Side-chain changes in a minibinder against nickel superoxide dismutase

The target was superoxide dismutase [Ni], with this sequence: MLSRLFAPKVKVSAHCDLPCGVYDPAQARIEAESVKAIQEKMAANDDLHFQIRATVIKEQRAELAKHHLDVLWSDYFKPPHFESYPELHTLVNEAVKALSAAKASTDPATGQKALDYIAQIDKIFWETKKA

The starting design was a 71-residue minibinder: GDDDDDDFDLDDEDDRELLRLMIRAIRRLIKKNAENGGDPEELADIIRMLFYLFYRSKTAAAIVIRIIEKH

Computed backbone of the complex, before any changes:
């Protein structure tokens, strides 16, 4: 009992004092929204330079979205969350796969599929925050 | 990381074929730019982006090559 009074203040608990871990699925959603918006603009603008530039940007935005999902999956979500939401591993995997498909397609439906998975992850995230 | 991002390998036949297709697309871009009086800086930017994709995402590079050849 008294030994806890002498523990170093910087001894790491589950709560990090360093600037770590600001988590929000909106980071992934915004990048995925950009992917879908780019797909829609590519359908409306046949200029070659625009098409190529849009492809580069779409690639970059999809990769950022995947990165943000990976951070949620690897850092934010913990074993009790995966136990409470057995579908969560699958949802993250499917969202990442949908983003990979959207990189290869100009069809906005592929971007929307990624957004639909991200919305389900977003709902779970905020439910875990209420606890 | 990119899902399909690999180091380019001249010993890989698929990578050599992608390179051949990219060179063909570049020749087409140069020809069309000359025919249409296009901006040389815009042409250079397109070629730079194609090489960026080639080393970062072979799938995206292939898509762009197809866009160039159909345009």
């Amino acid at each position: 009992m008294l030994s806890r009074l002498f523990a170093p203040k910087v001894k790491v608990s589950a709560h990090c004092d360093l600037p770590c871990g600001v988590y929000d699925p909106a980071q992934a959603r915004i990048e995925a929204e950009s992917v879908k918006a780019i797909q829609e603009k590519m359908a409306a603008n046949d200029d070659l330079h625009f098409q190529i530039r849009a492809t580069v940007i779409k690639e970059q935005r999809a990769e950022l979205a995947k990165h943000h999902l990976d951070v949620l999956w690897s850092d934010y979500f913990k074993p009790p969350h995966f136990e409470s939401y057995p579908e969560l591993h699958t949802l993250v995997n499917e969202a990442v796969k949908a983003l990979s498909a959207a990189k290869a397609s100009t069809d906005p439906a592929t971007g929307q599929k990624a957004l639909d998975y991200i919305a389900q992850i977003d709902k779970i995230f905020w439910e875990t925050k209420k606890a | 990381g990119d899902d399909d991002d690999d180091d380019f390998d001249l010993d890989d036949e698929d990578d050599r074929e992608l390179l051949r297709l990219m060179i063909r697309a570049i020749r087409r871009l140069i020809k069309k730019n000359a025919e249409n009086g296009g901006d040389p800086e815009e042409l250079a930017d397109i070629i730079r982006m194609l090489f960026y994709l080639f080393y970062r995402s072979k799938t995206a590079a292939a898509i762009v090559i197809r866009i160039i050849e159909k345009h």

All structures and effects on binding described here were computed, and none was measured.

The first variant, Y52Q in the binder's second helix, was predicted to bind much more weakly than the starting design. The tyrosine had rested against target V56 and made a hydrogen bond to target Q60, whereas glutamine kept no lasting contact. The binder also shifted, and its D45 lost a hydrogen bond to target H49. Glutamine can form hydrogen bonds too, but it probably lacked the reach and the broad ring that let tyrosine serve both target residues. The starting design remained the parent sequence.

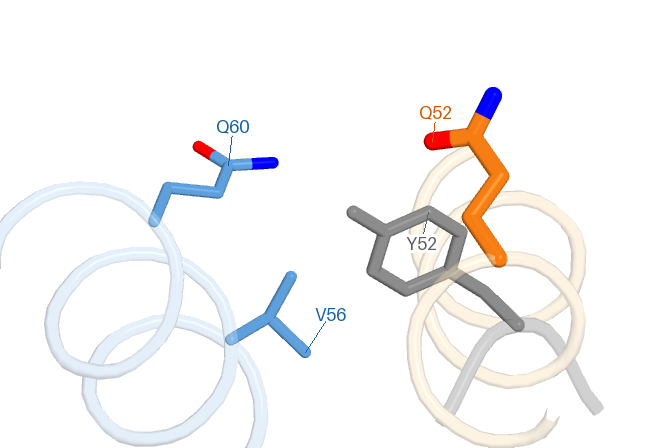
Y52Q, with the old side chain in gray, the new one in orange, and target V56 and Q60 in blue. These views use one predicted model apiece and draw its polar contacts as dashes; the description keeps to bonds found in a majority of the models.

With I67Y, in the third helix, computed binding went down. Isoleucine had lain against target Q51. Tyrosine kept that contact, reached target D46 and L48 as well, and hydrogen-bonded to the backbone of D46. These added contacts did not explain the loss, although the large polar ring may have been costly to accommodate. The change was dropped.

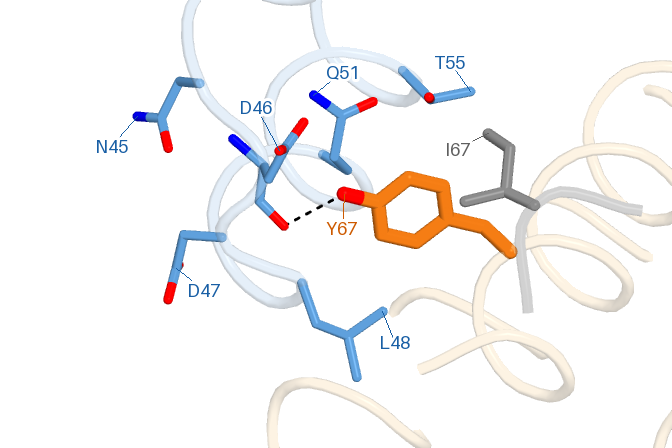
I67Y among target N45, D46, D47, L48, Q51 and T55.

T59V, early in the third helix, was predicted to be neutral. Threonine and valine are similar in shape, and both sat against target A104. Trading a hydroxyl for a methyl group apparently mattered little to that contact, and the parent sequence kept T59.

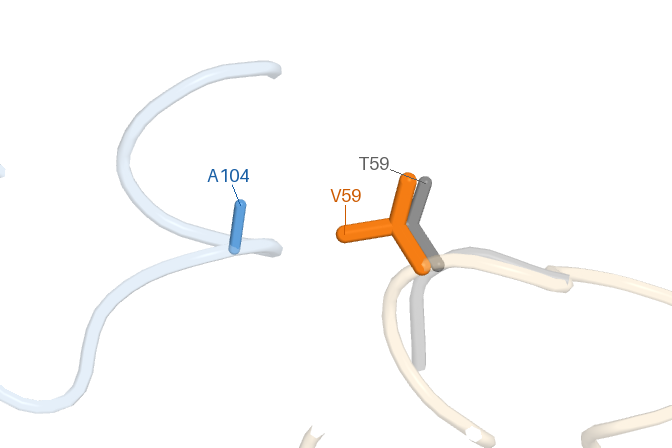
T59V beside target A104.

The change D3Y, in the binder's acidic N-terminal loop, left computed binding about where it was. Neither aspartate nor tyrosine held a stable contact with the target, so the new ring presumably had no surface to settle on. It was not carried forward.

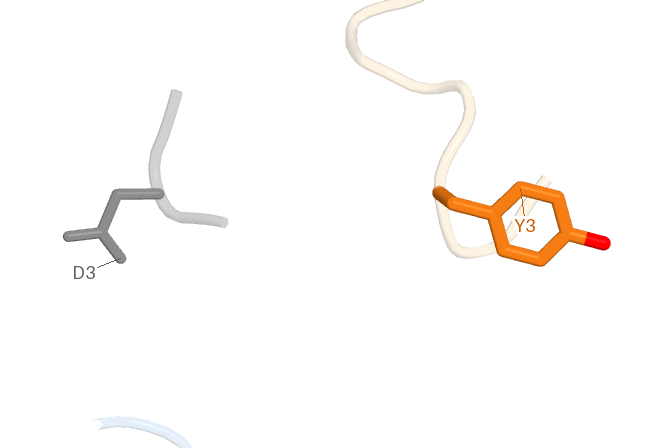
D3Y, with the old binder laid onto the new pose and no target residue near enough to draw.

Predicted binding was essentially unchanged by T59M, in the third helix. Where threonine had sat against target A104, the longer methionine only grazed target S100 and K103. Together with the valine variant, this suggested a tolerant position where extra hydrophobic surface earned little. Threonine stayed.

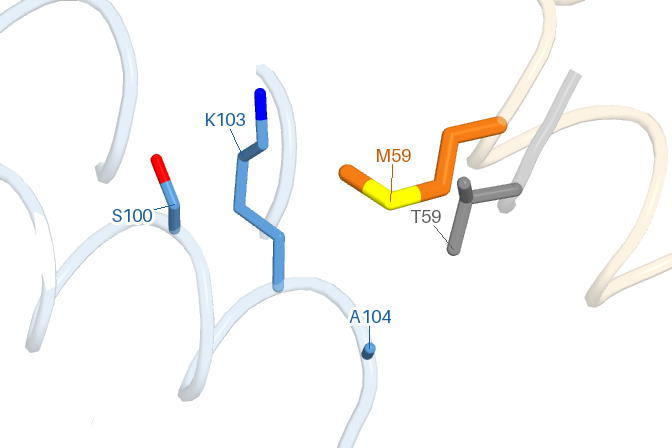
T59M with target S100, K103 and A104.

The variant carrying I46M, in the second helix, was predicted to bind more tightly. Isoleucine had touched target H49 and I52, and methionine kept both while extending to target L48. Binder L29, in the first helix, also came against L48. The longer, unbranched side chain probably fitted this largely hydrophobic patch more fully. Binder D4 no longer sat near the like charge of target E59, but that had happened in every earlier variant too, whatever the outcome, so it was an unlikely explanation. The I46M variant became the parent sequence.

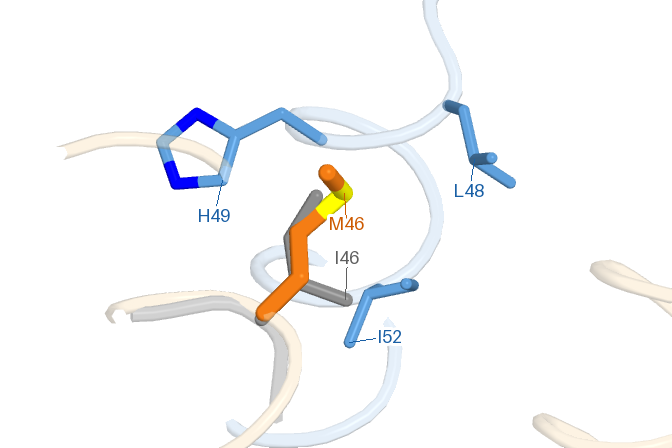
I46M with target L48, H49 and I52, the old binder laid onto the new pose.

On this parent sequence, D7P in the N-terminal loop was computed to be neutral. Aspartate had only brushed target R4, and proline had no persistent partner. Elsewhere, binder S57 settled against target E59, and binder D4 returned to the vicinity of that like charge. The glancing contact with R4 seemed to be worth little, and the change was not kept.

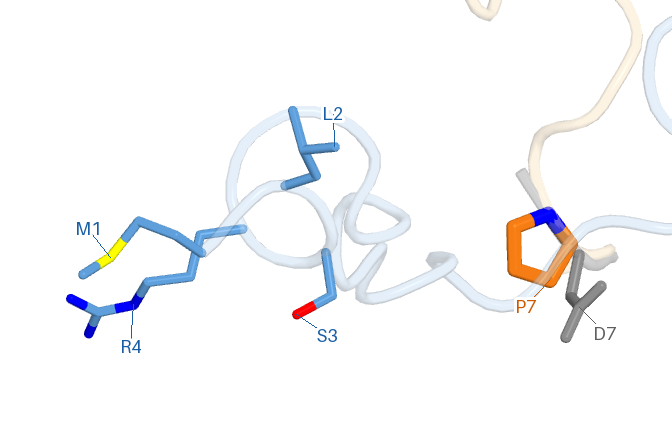
D7P near target M1, L2, S3 and R4.

D45L, in the second helix, was predicted to be deleterious. Aspartate had both leaned on target H49 and hydrogen-bonded to it, while leucine scarcely reached it. Contacts gained between binder T59 and target A104, and between binder I67 and target Q51, did not make up the difference. The histidine likely favored a polar partner here, which a hydrocarbon side chain could not be. D45 was retained.

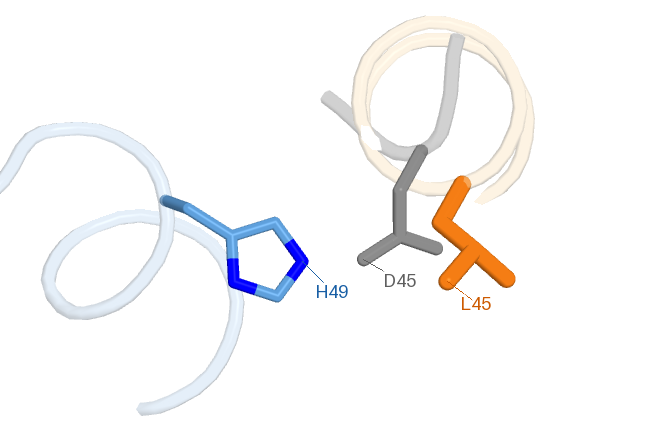
D45L beside target H49.

Computed binding hardly moved with D7M, in the N-terminal loop. The faint contact between aspartate and target R4 disappeared, and methionine found nothing steady in its place, even though the binder shifted on the target. With proline and methionine both tolerated, position 7 appeared to contribute little. The parent sequence stayed as it was.

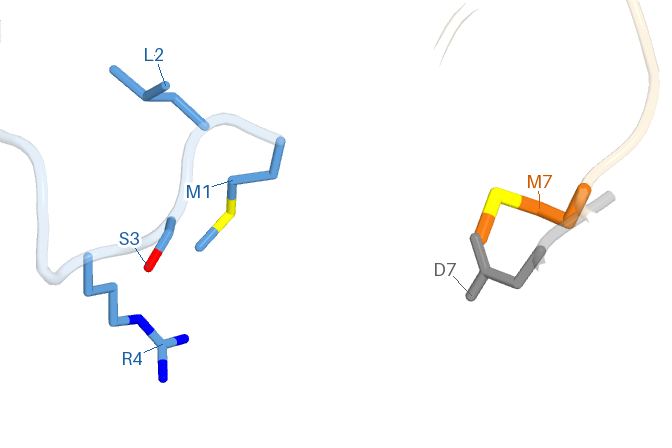
D7M near target M1, L2, S3 and R4.

E42Q, in the second helix, made no appreciable difference to predicted binding. Glutamine lay against target H49 just as glutamate had. The two are nearly the same size, so the contact probably depended more on the body of the side chain than on its negative charge. The change was not adopted.

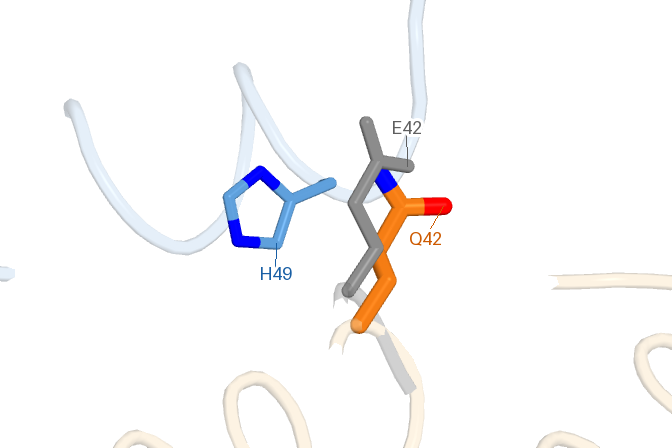
E42Q beside target H49.

The Y55I variant, altered late in the second helix, was predicted to bind about as tightly as the parent sequence. Neither residue engaged the target consistently, though binder I67 gained a contact with target Q51. Unlike binder Y52, one helical turn away, this tyrosine seemed dispensable to the interface. Replacing it offered no advantage, so it stayed.

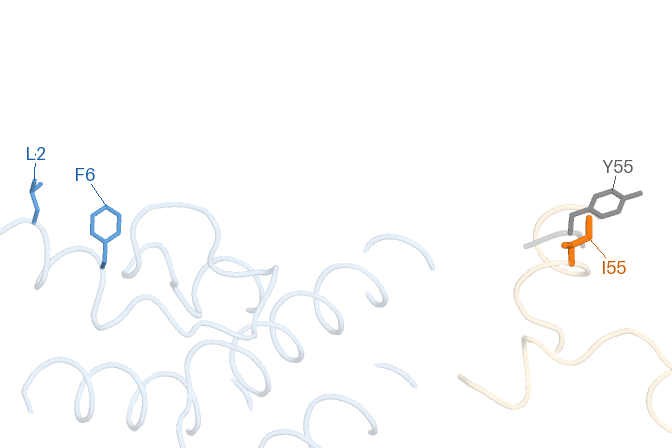
Y55I with target L2 and F6.

Y55H, at the same position, was predicted to be neutral as well. Histidine, like tyrosine, formed no lasting contact with the target. A large ring, a smaller polar ring and a branched aliphatic group all fared alike, as might be expected outside the binding surface. This variant was also set aside.

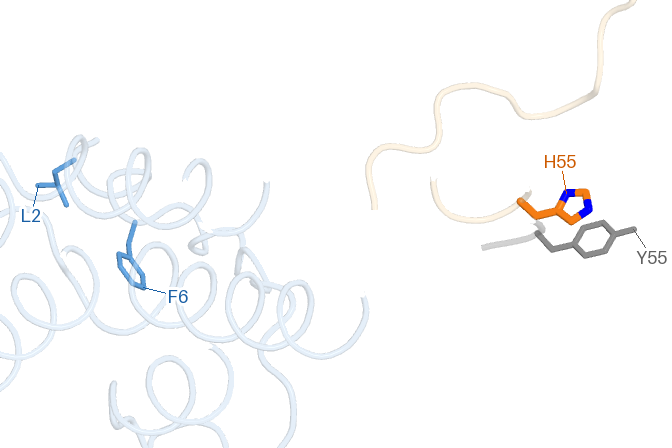
Y55H with target L2 and F6.

With E42K, a charge reversal in the second helix, computed binding held steady. Lysine took over glutamate's contact with target H49. Negative, neutral and positive side chains had now behaved similarly here, which strengthened the inference that this contact was indifferent to charge. The parent sequence kept E42.

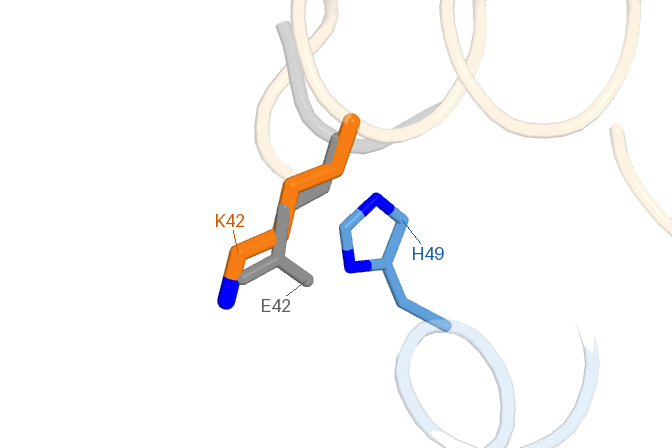
E42K beside target H49.

I68F, late in the third helix, was computed to be strongly unfavorable. Isoleucine had nestled against target I52, and phenylalanine touched both I52 and target L48, but the binder moved. Binder H71 lost its own contact with L48, and binder S57 lost its hydrogen bond to target E59. New contacts from binder L53, T59 and I67 to target T55, A104 and Q51, respectively, did not compensate. The rigid ring was probably too bulky for this spot and pushed the helices into a poorer fit. The change was discarded.

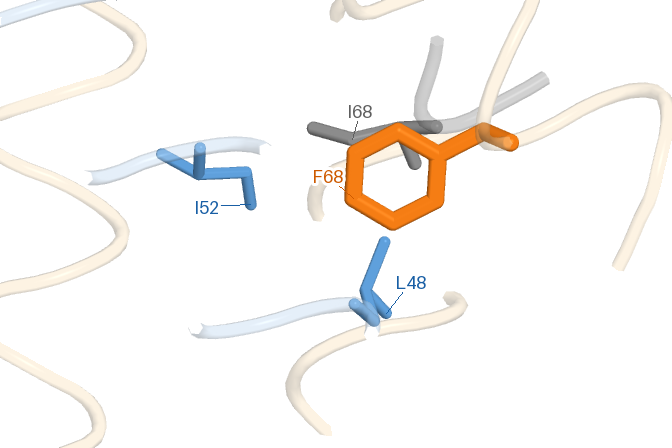
I68F with target L48 and I52.

I63L, in the third helix, made predicted binding much stronger. Isoleucine had contacted target A104, whereas leucine reached both A104 and target T106. The binder shifted, and its D4 formed a salt bridge with target K103. There were apparent costs too, since binder D4 and D5 came near the like charge of target E63, and binder S57 lost its hydrogen bond to target E59. Leucine has the same volume as isoleucine but branches one carbon farther from the backbone, so the gain plausibly came from shape and from the new seating it allowed. This variant, which also carried I46M, became the parent sequence.

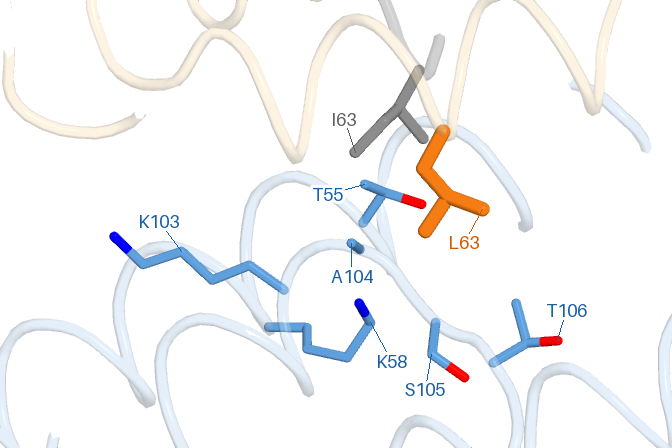
I63L among target T55, K58, K103, A104, S105 and T106.

After A60I, near the start of the third helix, computed binding went down. Alanine had sat against target E59, while isoleucine lay against target K103 and A104 instead. Binder D4 lost its salt bridge to K103. Binder D4 and D5 also left the neighborhood of target E63, and binder D45 gained packing against target H49, but these did not offset the loss. The larger side chain may have crowded K103 and disturbed the salt bridge. Alanine was retained.

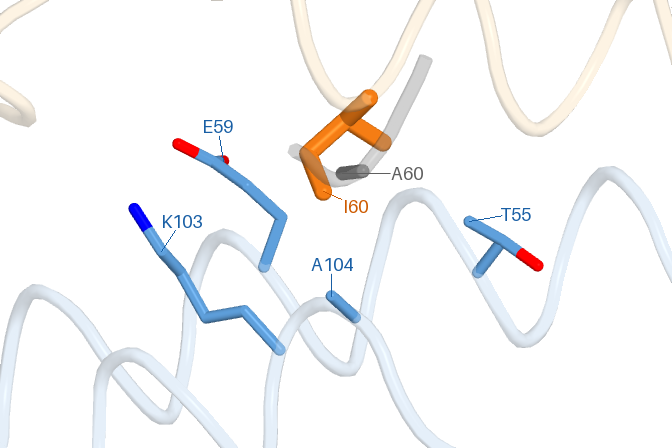
A60I with target T55, E59, K103 and A104.

The best design overall carried I46M and I63L, had a confidently modelled interface, and was predicted to bind far more tightly than the starting design. Its sequence was: GDDDDDDFDLDDEDDRELLRLMIRAIRRLIKKNAENGGDPEELADMIRMLFYLFYRSKTAAALVIRIIEKH

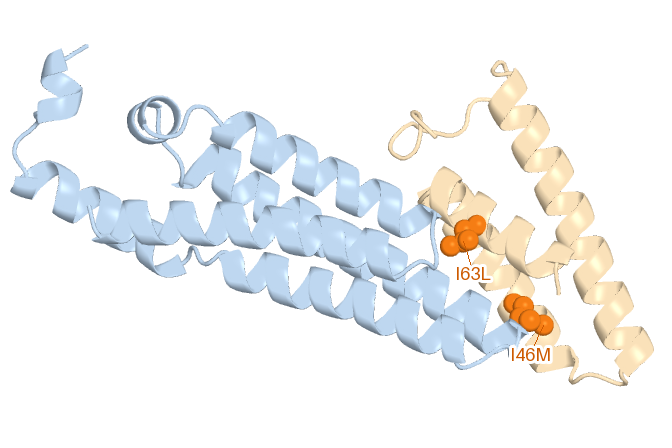
The whole final complex, with the target in pale blue, the binder in pale orange, and the side chains changed by I46M and I63L as orange spheres.

Taken together, the predictions favored a binder whose second and third helices covered target L48, I52, T55 and V56 with well-fitted hydrophobic side chains. They preferred a flexible methionine at binder position 46, spanning target L48, H49 and I52, and a leucine at binder position 63, against target A104 and T106. Binder M49, L53 and V64 completed this surface in the model, although they were never varied. Among the polar contacts, the predictions favored keeping binder Y52, with its ring on target V56 and its hydrogen bond to target Q60, and binder D45 as a partner for target H49. Salt bridges from binder D4 to target K103 and from binder R56 to target E59 were present in the final model, but neither was tested on its own.

The changes to avoid, by these predictions, were glutamine at binder position 52, leucine at 45, and added bulk at 60, 67 and 68. Alanine was preferred to isoleucine at 60, and isoleucine to the aromatic rings tried at 67 and 68, even though the larger residues touched more of the target. Binder positions 3, 7, 42, 55 and 59 accepted every replacement tried, with little effect on computed binding.